# Antibody variants against an NTF2 fold protein

The starting design was an antibody Fv modelled across helices and neighboring loops of an NTF2 fold domain-containing protein from Pseudomonadota. All structures and binding outcomes here were predicted, not measured.

Target: MKIHHWLLTCMFIYPSLAARADSGAQPVTEQQALRLTEIYVTQHYGKETAQAQKPYRVKKDGEHWIISGKPPKALGGNFRAVIGANGQLEKITHSK

Starting design: VH: EVQLEESGGGLVTPGGSLRLSCAASGYTFSSHWMSWVRQTPEKRLEWVAFINSSGSSTSYPDTVKGRFTISRDDAKNTLYLQMSSLQSEDTAMYYCTRIWYGGFAYWGRGTTLTVSS VL: QAVVTQESALTTSPGETVTLTCRSSTGADAEYYFFNWVQEKPDHLFTGLIGATSNRYAGVPVRFSGSLIGGKAALTITGAQTEDEAIYFCALNFYITAVFGGGTKLTVL

This is the structural model for those sequences.
């Protein structure tokens, strides 16, 4: 019962893919989180918004990256995104 | 080493229900989005569910929405797929996957569901 | 409702460079989507290769790379090896949804 067919199959596959035997993928870096956020903002608010609100402000909060668009000079809002350790979008909002 | 092990597959008649489980190890389970993906007998891959790291948000394609529920138990490092109102089109090999940096990075070996009279 | 299209089959030889492509039916700008690549080997052994269009996962051989070419996602294997014979699926991720292509069977002779 302890030896599964899957485990035996994995043990016989030596390629560099098997070298992914660590305890898990590394958390995304600040640079990766910023890249992902540009795509997420484009998906949610459009390319013009994503470009117009650069440079993005970034702050780490625990395991999450908090990324927001450049504050507006006058009226109008900016986006705020929460990026998880795995690079997924946990939350996104845009103020008025 | 990241390991994902699915279980709970079997033979079910149309209209039936079944719960799949996925035991996860080798990483901080509570920090990752997870997914279920199925491969049909025609060898097509279909995404069937996402769940975010906290379990507060889930998503499904229209083909399974309302019939399938993804959930997680972080204390047990276990992902679930509760399936109801099963149809013949749900026959597939079901895979637990761990999401990383915009993709399906890690996969289990799958568990087979057959829906047949 | 995107449809993701891949070559059904490609043949290469050890040491050659081969490129697999992945296209969305919407013609969507790749900036709006995450493309990712997954390898299937016998017997139902699935392994993630590339996420977010170009990020090679840890442990994936450096001969695999992801890119955008002419509005399509591309998986390039530089110096193909016999163990690279497999089925390669592309997936298109859009926020909380995903769609897979039909897969490309790569034969390495």
């Amino acid at each position: 019962m302890k030896i599964h067919h899957w485990l035996l199959t994995c043990m016989f596959i030596y390629p560099s893919l098997a070298a992914r035997a660590d305890s898990g993928a590394q958390p995304v870096t600040e640079q990766q989180a910023l890249r992902l956020t540009e795509i997420y903002v484009t998906q949610h608010y459009g390319k013009e918004t994503a470009q117009a609100q650069k440079p993005y402000r970034v702050k780490k909060d625990g395991e999450h990256w908090i990324i927001s668009g450049k504050p507006p000079k006058a009226l109008g809002g900016n986006f705020r995104a929460v990026i998880g350790a795995n690079g997924q979008l946990e939350k996104i909002t845009h103020s008025k | 080493e990241v390991q994902l092990e699915e279980s709970g597959g079997g033979l079910v008649t149309p209209g039936g229900s079944l719960r799949l489980s996925c035991a996860a190890s080798g990483y901080t389970f509570s920090s990752h989005w997870m997914s279920w993906v199925r491969q049909t007998p025609e060898k097509r891959l279909e995404w069937v569910a996402f769940i975010n790291s906290s379990g507060s948000s889930t998503s499904y394609p229209d083909t399974v929405k309302g019939r399938f529920t993804i959930s997680r138990d972080d204390a047990k490092n276990t992902l679930y797929l509760q399936m109801s109102s099963l149809q013949s089109e749900d026959t597939a090999m079901y895979y637990c996957t761990r999401i990383w940096y915009g993709g399906f990075a890690y996969w289990g070996r799958g568990t087979t569901l057959t829906v047949s009279s | 409702q995107a449809v993701v299209t891949q070559e059904s089959a490609l043949t290469t030889s050890p040491g050659e460079t081969v490129t697999l492509t992945c296209r969305s039916s919407t013609g969507a700008d790749a900036e709006y989507y995450f493309f990712n690549w997954v390898q299937e080997k016998p017997d139902h052994l699935f392994t993630g290769l590339i996420g977010a269009t170009s990020n090679r996962y840890a442990g994936v051989p450096v001969r695999f790379s992801g890119s955008l070419i002419g509005g399509k996602a591309a998986l390039t294997i530089t110096g193909a090896q016999t163990e690279d014979e497999a089925i390669y699926f592309c997936a298109l991720n859009f926020y909380i949804t995903a769609v897979f292509g039909g897969g490309t069977k790569l034969t390495v002779l």

Numbering runs sequentially along each chain, not by an antibody scheme. The VH loops lay around target Val28, Asn86, Gln88 and Glu90, while VL covered the helical stretch from target Leu36 to Lys47.

## CDR-H3 and the surrounding aromatics

Design 1, VH tyrosine 101 to aspartate with VL tyrosine 32 to phenylalanine, was disfavored by the calculation relative to the start. VH Tyr101 had rested against target Val28, Gln32 and Leu36, and VL Tyr32 against target Thr42. No reliable pose emerged, but a carboxylate probably suited the largely nonpolar patch under VH Tyr101 poorly.

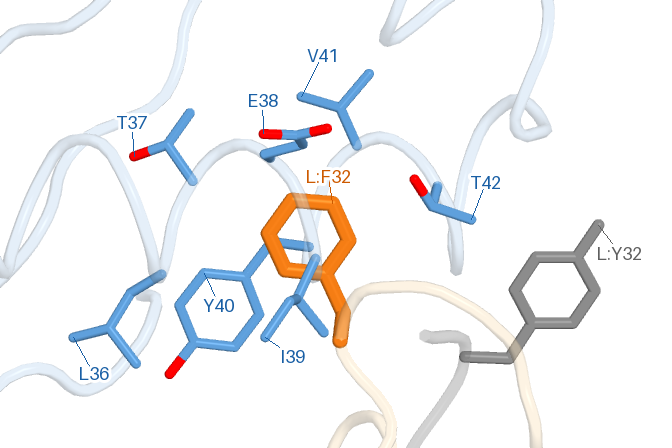
VL tyrosine 32 to phenylalanine, overlaid on the earlier pose near target Leu36 to Thr42, with the old side chain gray, the new orange and the target blue. Throughout, dashed lines are the polar contacts of just the one model drawn; some don't hold up in repeat predictions, and the text doesn't count them.

Design 2 changed VH arginine 98 to leucine and VH tyrosine 101 to arginine, and the modelled interaction got weaker. VH Arg98 had touched target Gly24. The variant could not be placed with confidence, leaving the cause uncertain.

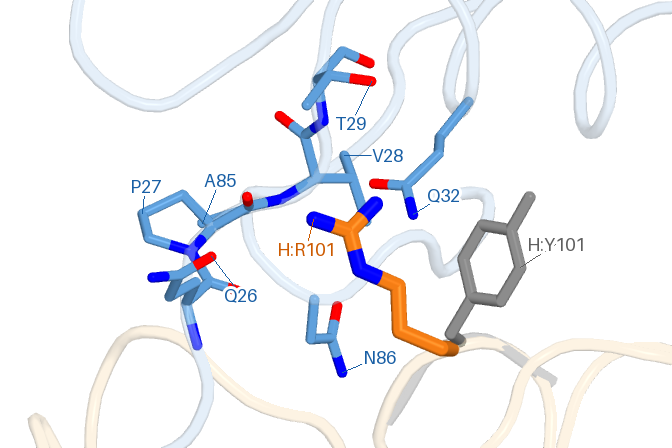
VH tyrosine 101 to arginine, overlaid on the earlier pose near target Val28, Gln32 and Asn86.

Design 3, VH tryptophan 33 to glycine plus VH tyrosine 101 to glycine, was predicted to diminish binding. VH Trp33 had covered target Gln88 and hydrogen-bonded to target Glu90. The new pose was unreliable, though removing both rings presumably sacrificed packing and loosened the loops.

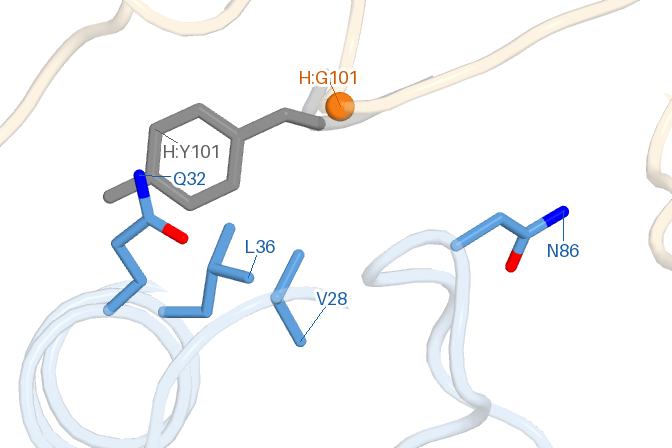
VH tyrosine 101 to glycine, with target Val28, Gln32, Leu36 and Asn86.

## The VL loops and the VH core

In design 4, VL serine 54 to aspartate and VL phenylalanine 94 to alanine improved the modelled interface, and both entered the running best. VL Ser54 had lacked a steady partner, whereas the aspartate formed a salt bridge with target Arg35. VL Ala94 only grazed target Gln43, where the ring had packed. The charge pair plausibly outweighed that loss, although neither mutation was tested alone.

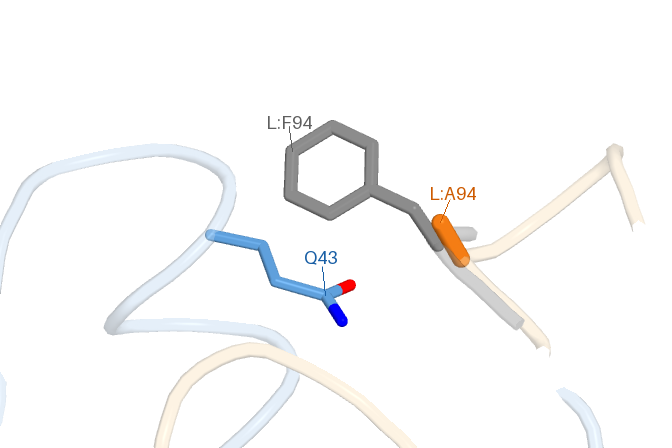
VL phenylalanine 94 to alanine, beside target Gln43.

The calculation strongly disfavored design 5, VH tryptophan 33 to tyrosine with VH tyrosine 101 to glycine. No dependable pose was found. Keeping a ring at VH 33 apparently could not offset removing the one that had met target Gln32 and Leu36.

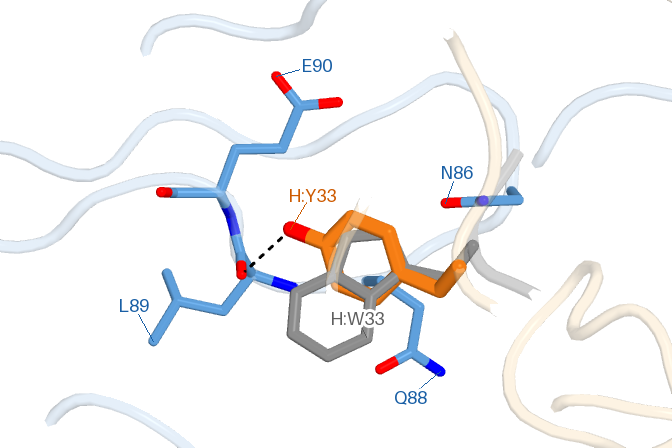
VH tryptophan 33 to tyrosine, near target Gln88 and Glu90.

Design 6 took VH isoleucine 99 to glutamine and VL aspartate 54 to arginine, weakening the modelled interaction. VH Ile99 had leaned on target Gln88. The new contacts were uncertain, but the charge reversal likely replaced attraction to target Arg35 with repulsion.

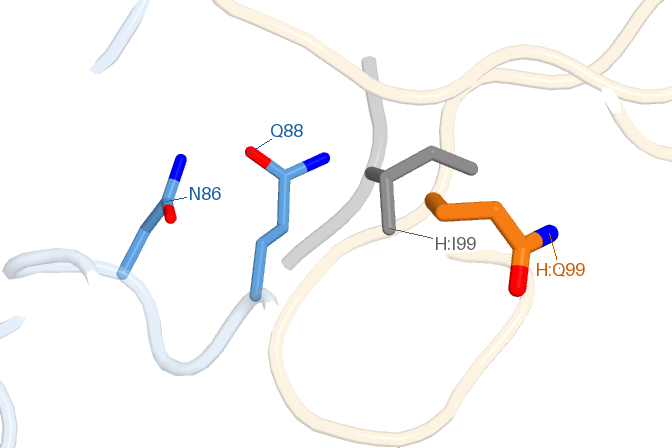
VH isoleucine 99 to glutamine, near target Asn86 and Gln88.

With VH arginine 98 to tyrosine and VH tryptophan 100 to isoleucine, design 7 was predicted to diminish binding sharply. VH Arg98 had hydrogen-bonded to the target Gly24 backbone, and VH Trp100 had spanned target Ser23, Gln26, Pro27, Val28 and Asn86. Isoleucine probably could not cover that surface, though no trustworthy pose showed this.

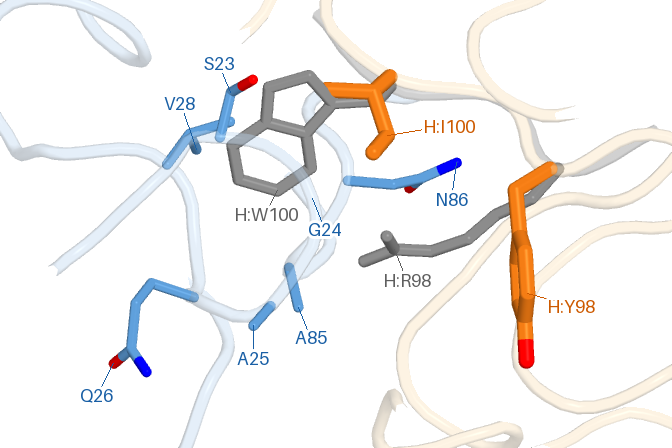
VH arginine 98 to tyrosine and tryptophan 100 to isoleucine, overlaid on the earlier pose near target Gly24, Val28 and Asn86.

Design 8, VL tyrosine 33 to valine and VL phenylalanine 34 to leucine, was favored by the calculation and became the running best. VL 33 remained marginal to the interface. VL Leu34 kept the ring's contacts with target Leu36, Ile39 and Tyr40, and VL Tyr32 gained packing against target Ile39. Smaller hydrophobic side chains may have let the loop settle against the helix.

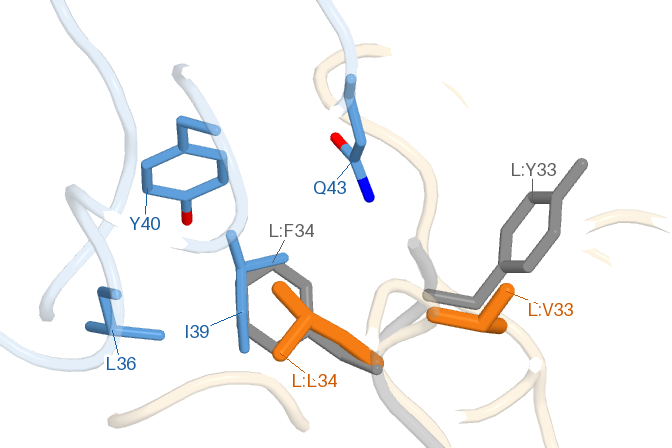
VL tyrosine 33 to valine and phenylalanine 34 to leucine, with target Leu36, Ile39, Tyr40 and Gln43.

Design 9 paired VH tryptophan 100 to glutamine with VL asparagine 55 to phenylalanine, and the modelled interface deteriorated badly. VH Gln100 retained target Asn86 but lost target Ser23, Gly24 and Val28, while VH Trp33 let go of target Glu90. New packing by VL Phe55 against target Gln32, Arg35 and Leu36 evidently did not compensate.

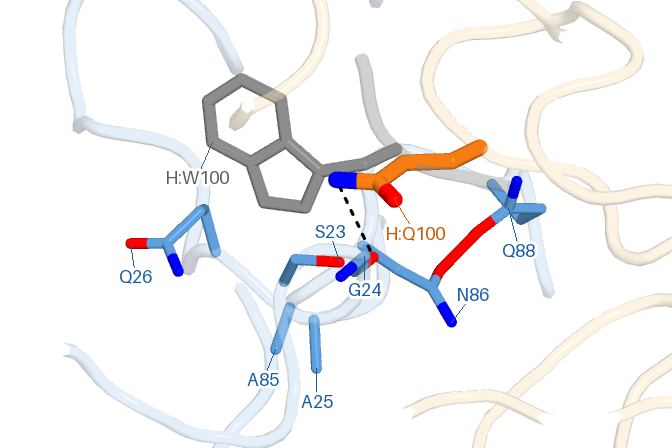
VH tryptophan 100 to glutamine, near target Ser23, Gly24 and Asn86.

## CDR-L3, CDR-L2 and the base of CDR-H3

Design 10, VH alanine 105 to aspartate with VL tyrosine 95 to isoleucine, was predicted to boost binding, and both mutations were carried forward. VL Ile95 kept contact with target Leu89 and added target Tyr40, while VL Ala58 gained target Ala21. VH Asp105 sat near the like-charged target Asp22, where alanine had made no steady contact. The added nonpolar packing may have outweighed that repulsion.

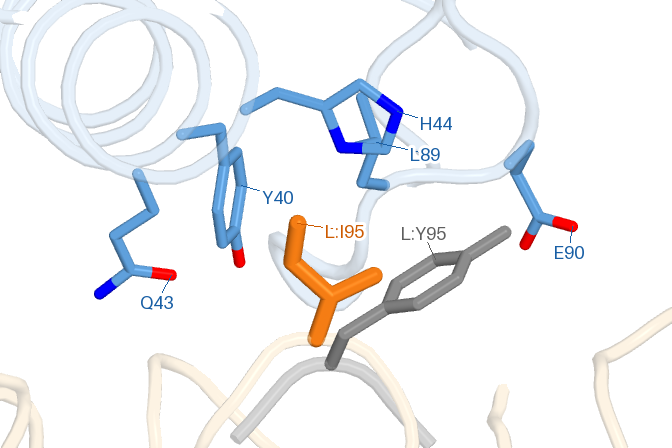
VL tyrosine 95 to isoleucine, near target Tyr40, His44 and Leu89.

In design 11, VH isoleucine 99 to valine and VL tyrosine 57 to aspartate made the modelled interaction much weaker. Valine preserved the contacts with target Asn86 and Gln88, and VL Tyr57 had only brushed target Ser23, so the local changes explained little. Elsewhere, VH Arg98 lost a salt bridge to target Asp22, and VH Tyr101 a hydrogen bond to target Arg35.

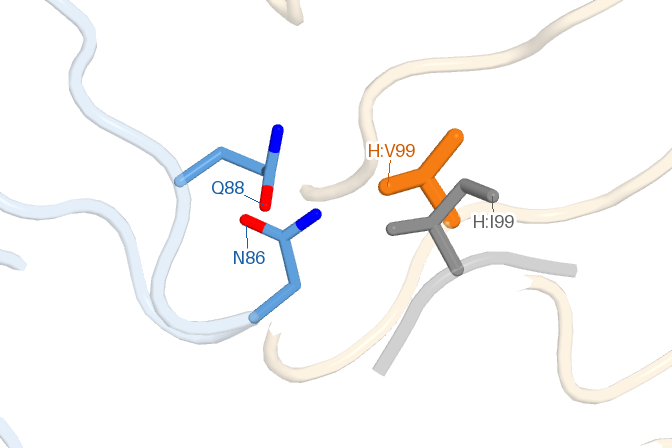
VH isoleucine 99 to valine, beside target Asn86 and Gln88.

Design 12, VH arginine 98 to lysine and VL aspartate 54 to glutamate, was disfavored by the calculation. VL Glu54 still paired with target Arg35, but VH Lys98 traded the target Asp22 salt bridge for a hydrogen bond to the target Gly24 backbone. Both charges were conserved, suggesting that side-chain geometry also mattered.

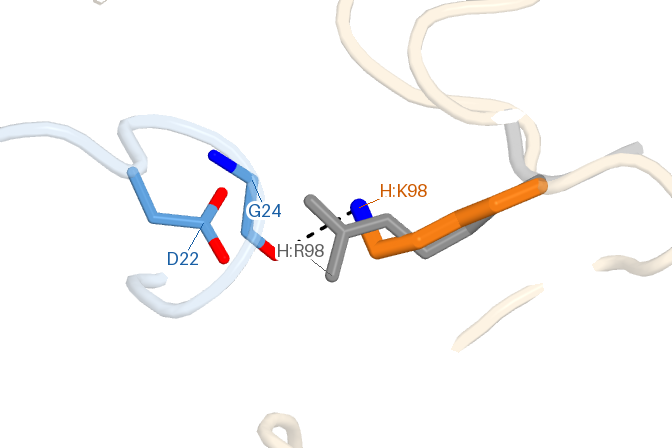
VH arginine 98 to lysine, with target Asp22 and Gly24.

## The CDR-H3 tip and the VL rim

Design 13 combined VH tryptophan 100 to serine with VL glutamate 31 to lysine, and the modelled interface deteriorated markedly. Serine hydrogen-bonded to the target Asn86 backbone but lacked the indole's broad packing. The pose shifted, and VH Ile99 lost its backbone bond to target Asn86. VL 31 hardly met the target in either form.

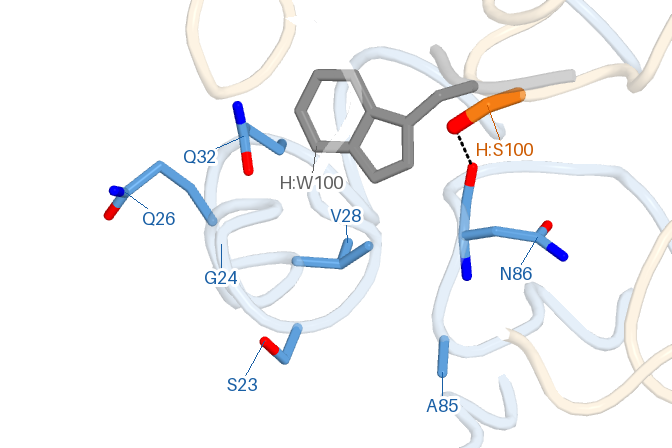
VH tryptophan 100 to serine, near target Ser23, Val28 and Asn86.

VH tyrosine 101 to leucine and VL aspartate 29 to asparagine, in design 14, were predicted to diminish binding greatly. Leucine kept the backbone bond to target Asn86 and packing against target Val28 and Gln32, but lost target Leu36 and the hydrogen bond to target Arg35. Tyrosine's reach and hydroxyl both seemed useful. VL 29 lost only a faint contact with target Lys47.

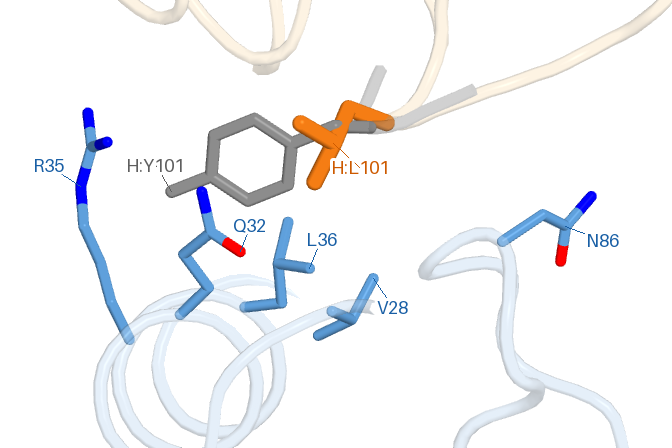
VH tyrosine 101 to leucine, with target Val28, Gln32, Arg35 and Leu36.

Design 15, VH tryptophan 100 to threonine with VL tyrosine 57 to histidine, was heavily disfavored by the calculation. Threonine scarcely reached target Asn86, and VL 57 stayed peripheral. VH Arg98 and VH Tyr101 lost their bonds to target Asp22 and Arg35, respectively, suggesting that the indole also braced its neighbors.

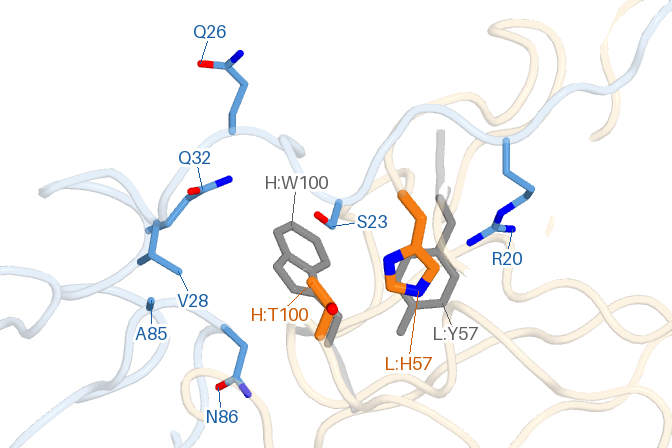
VH tryptophan 100 to threonine and VL tyrosine 57 to histidine, near target Arg20, Ser23, Val28 and Asn86.

In design 16, VH tryptophan 100 to leucine and VL glutamate 31 to aspartate left the modelled interaction far weaker. Leucine packed only against target Asn86, VH Tyr101 lost target Arg35 and Leu36, and VL 31 remained marginal. Hydrophobicity without the indole's breadth appeared insufficient.

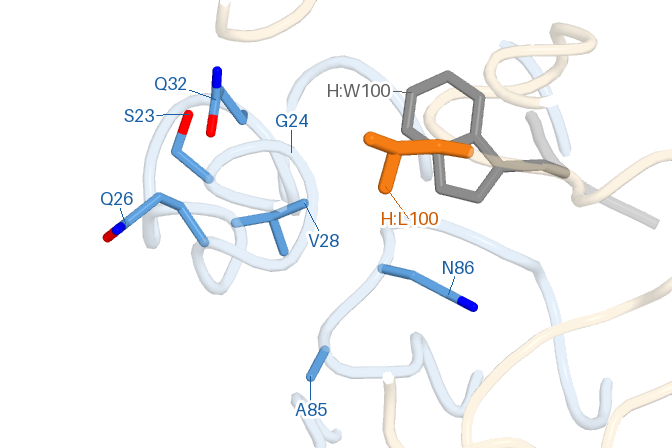
VH tryptophan 100 to leucine, near target Ser23, Gly24, Val28 and Asn86.

## The whole interface

Design 10 was the overall best, with predicted binding far stronger than at the start. It carried VH Asp105 and VL Val33, Leu34, Asp54, Ala94 and Ile95.

Final design: VH: EVQLEESGGGLVTPGGSLRLSCAASGYTFSSHWMSWVRQTPEKRLEWVAFINSSGSSTSYPDTVKGRFTISRDDAKNTLYLQMSSLQSEDTAMYYCTRIWYGGFDYWGRGTTLTVSS VL: QAVVTQESALTTSPGETVTLTCRSSTGADAEYVLFNWVQEKPDHLFTGLIGATDNRYAGVPVRFSGSLIGGKAALTITGAQTEDEAIYFCALNAIITAVFGGGTKLTVL

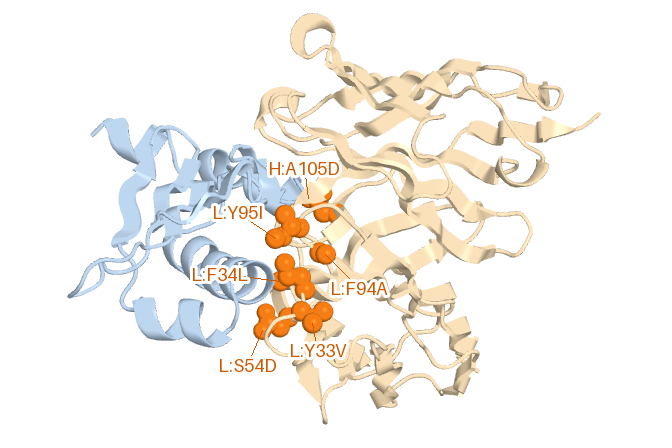
The final complex, target pale blue and binder pale orange, with side chains that differ from the start as orange spheres.

The predictions favored an aromatic CDR-H3 core: VH Trp100 spread over target Ser23, Gly24, Val28 and Asn86, and VH Tyr101 reaching target Arg35 and Leu36. Around it, they favored keeping VH Arg98 by target Asp22, VH Ile99 on target Gln88 and VH Trp33 on target Glu90. Along the helix, they favored an acid at VL 54 facing target Arg35, and aliphatic side chains at VL 34 and 95 against target Leu36, Ile39, Tyr40 and Leu89.

The calculation disfavored every design that replaced VH Trp33 or any of VH 98 to 101, even conservatively, as well as the one with a positive charge at VL 54. Because mutations came in pairs, each single-position preference remained an inference.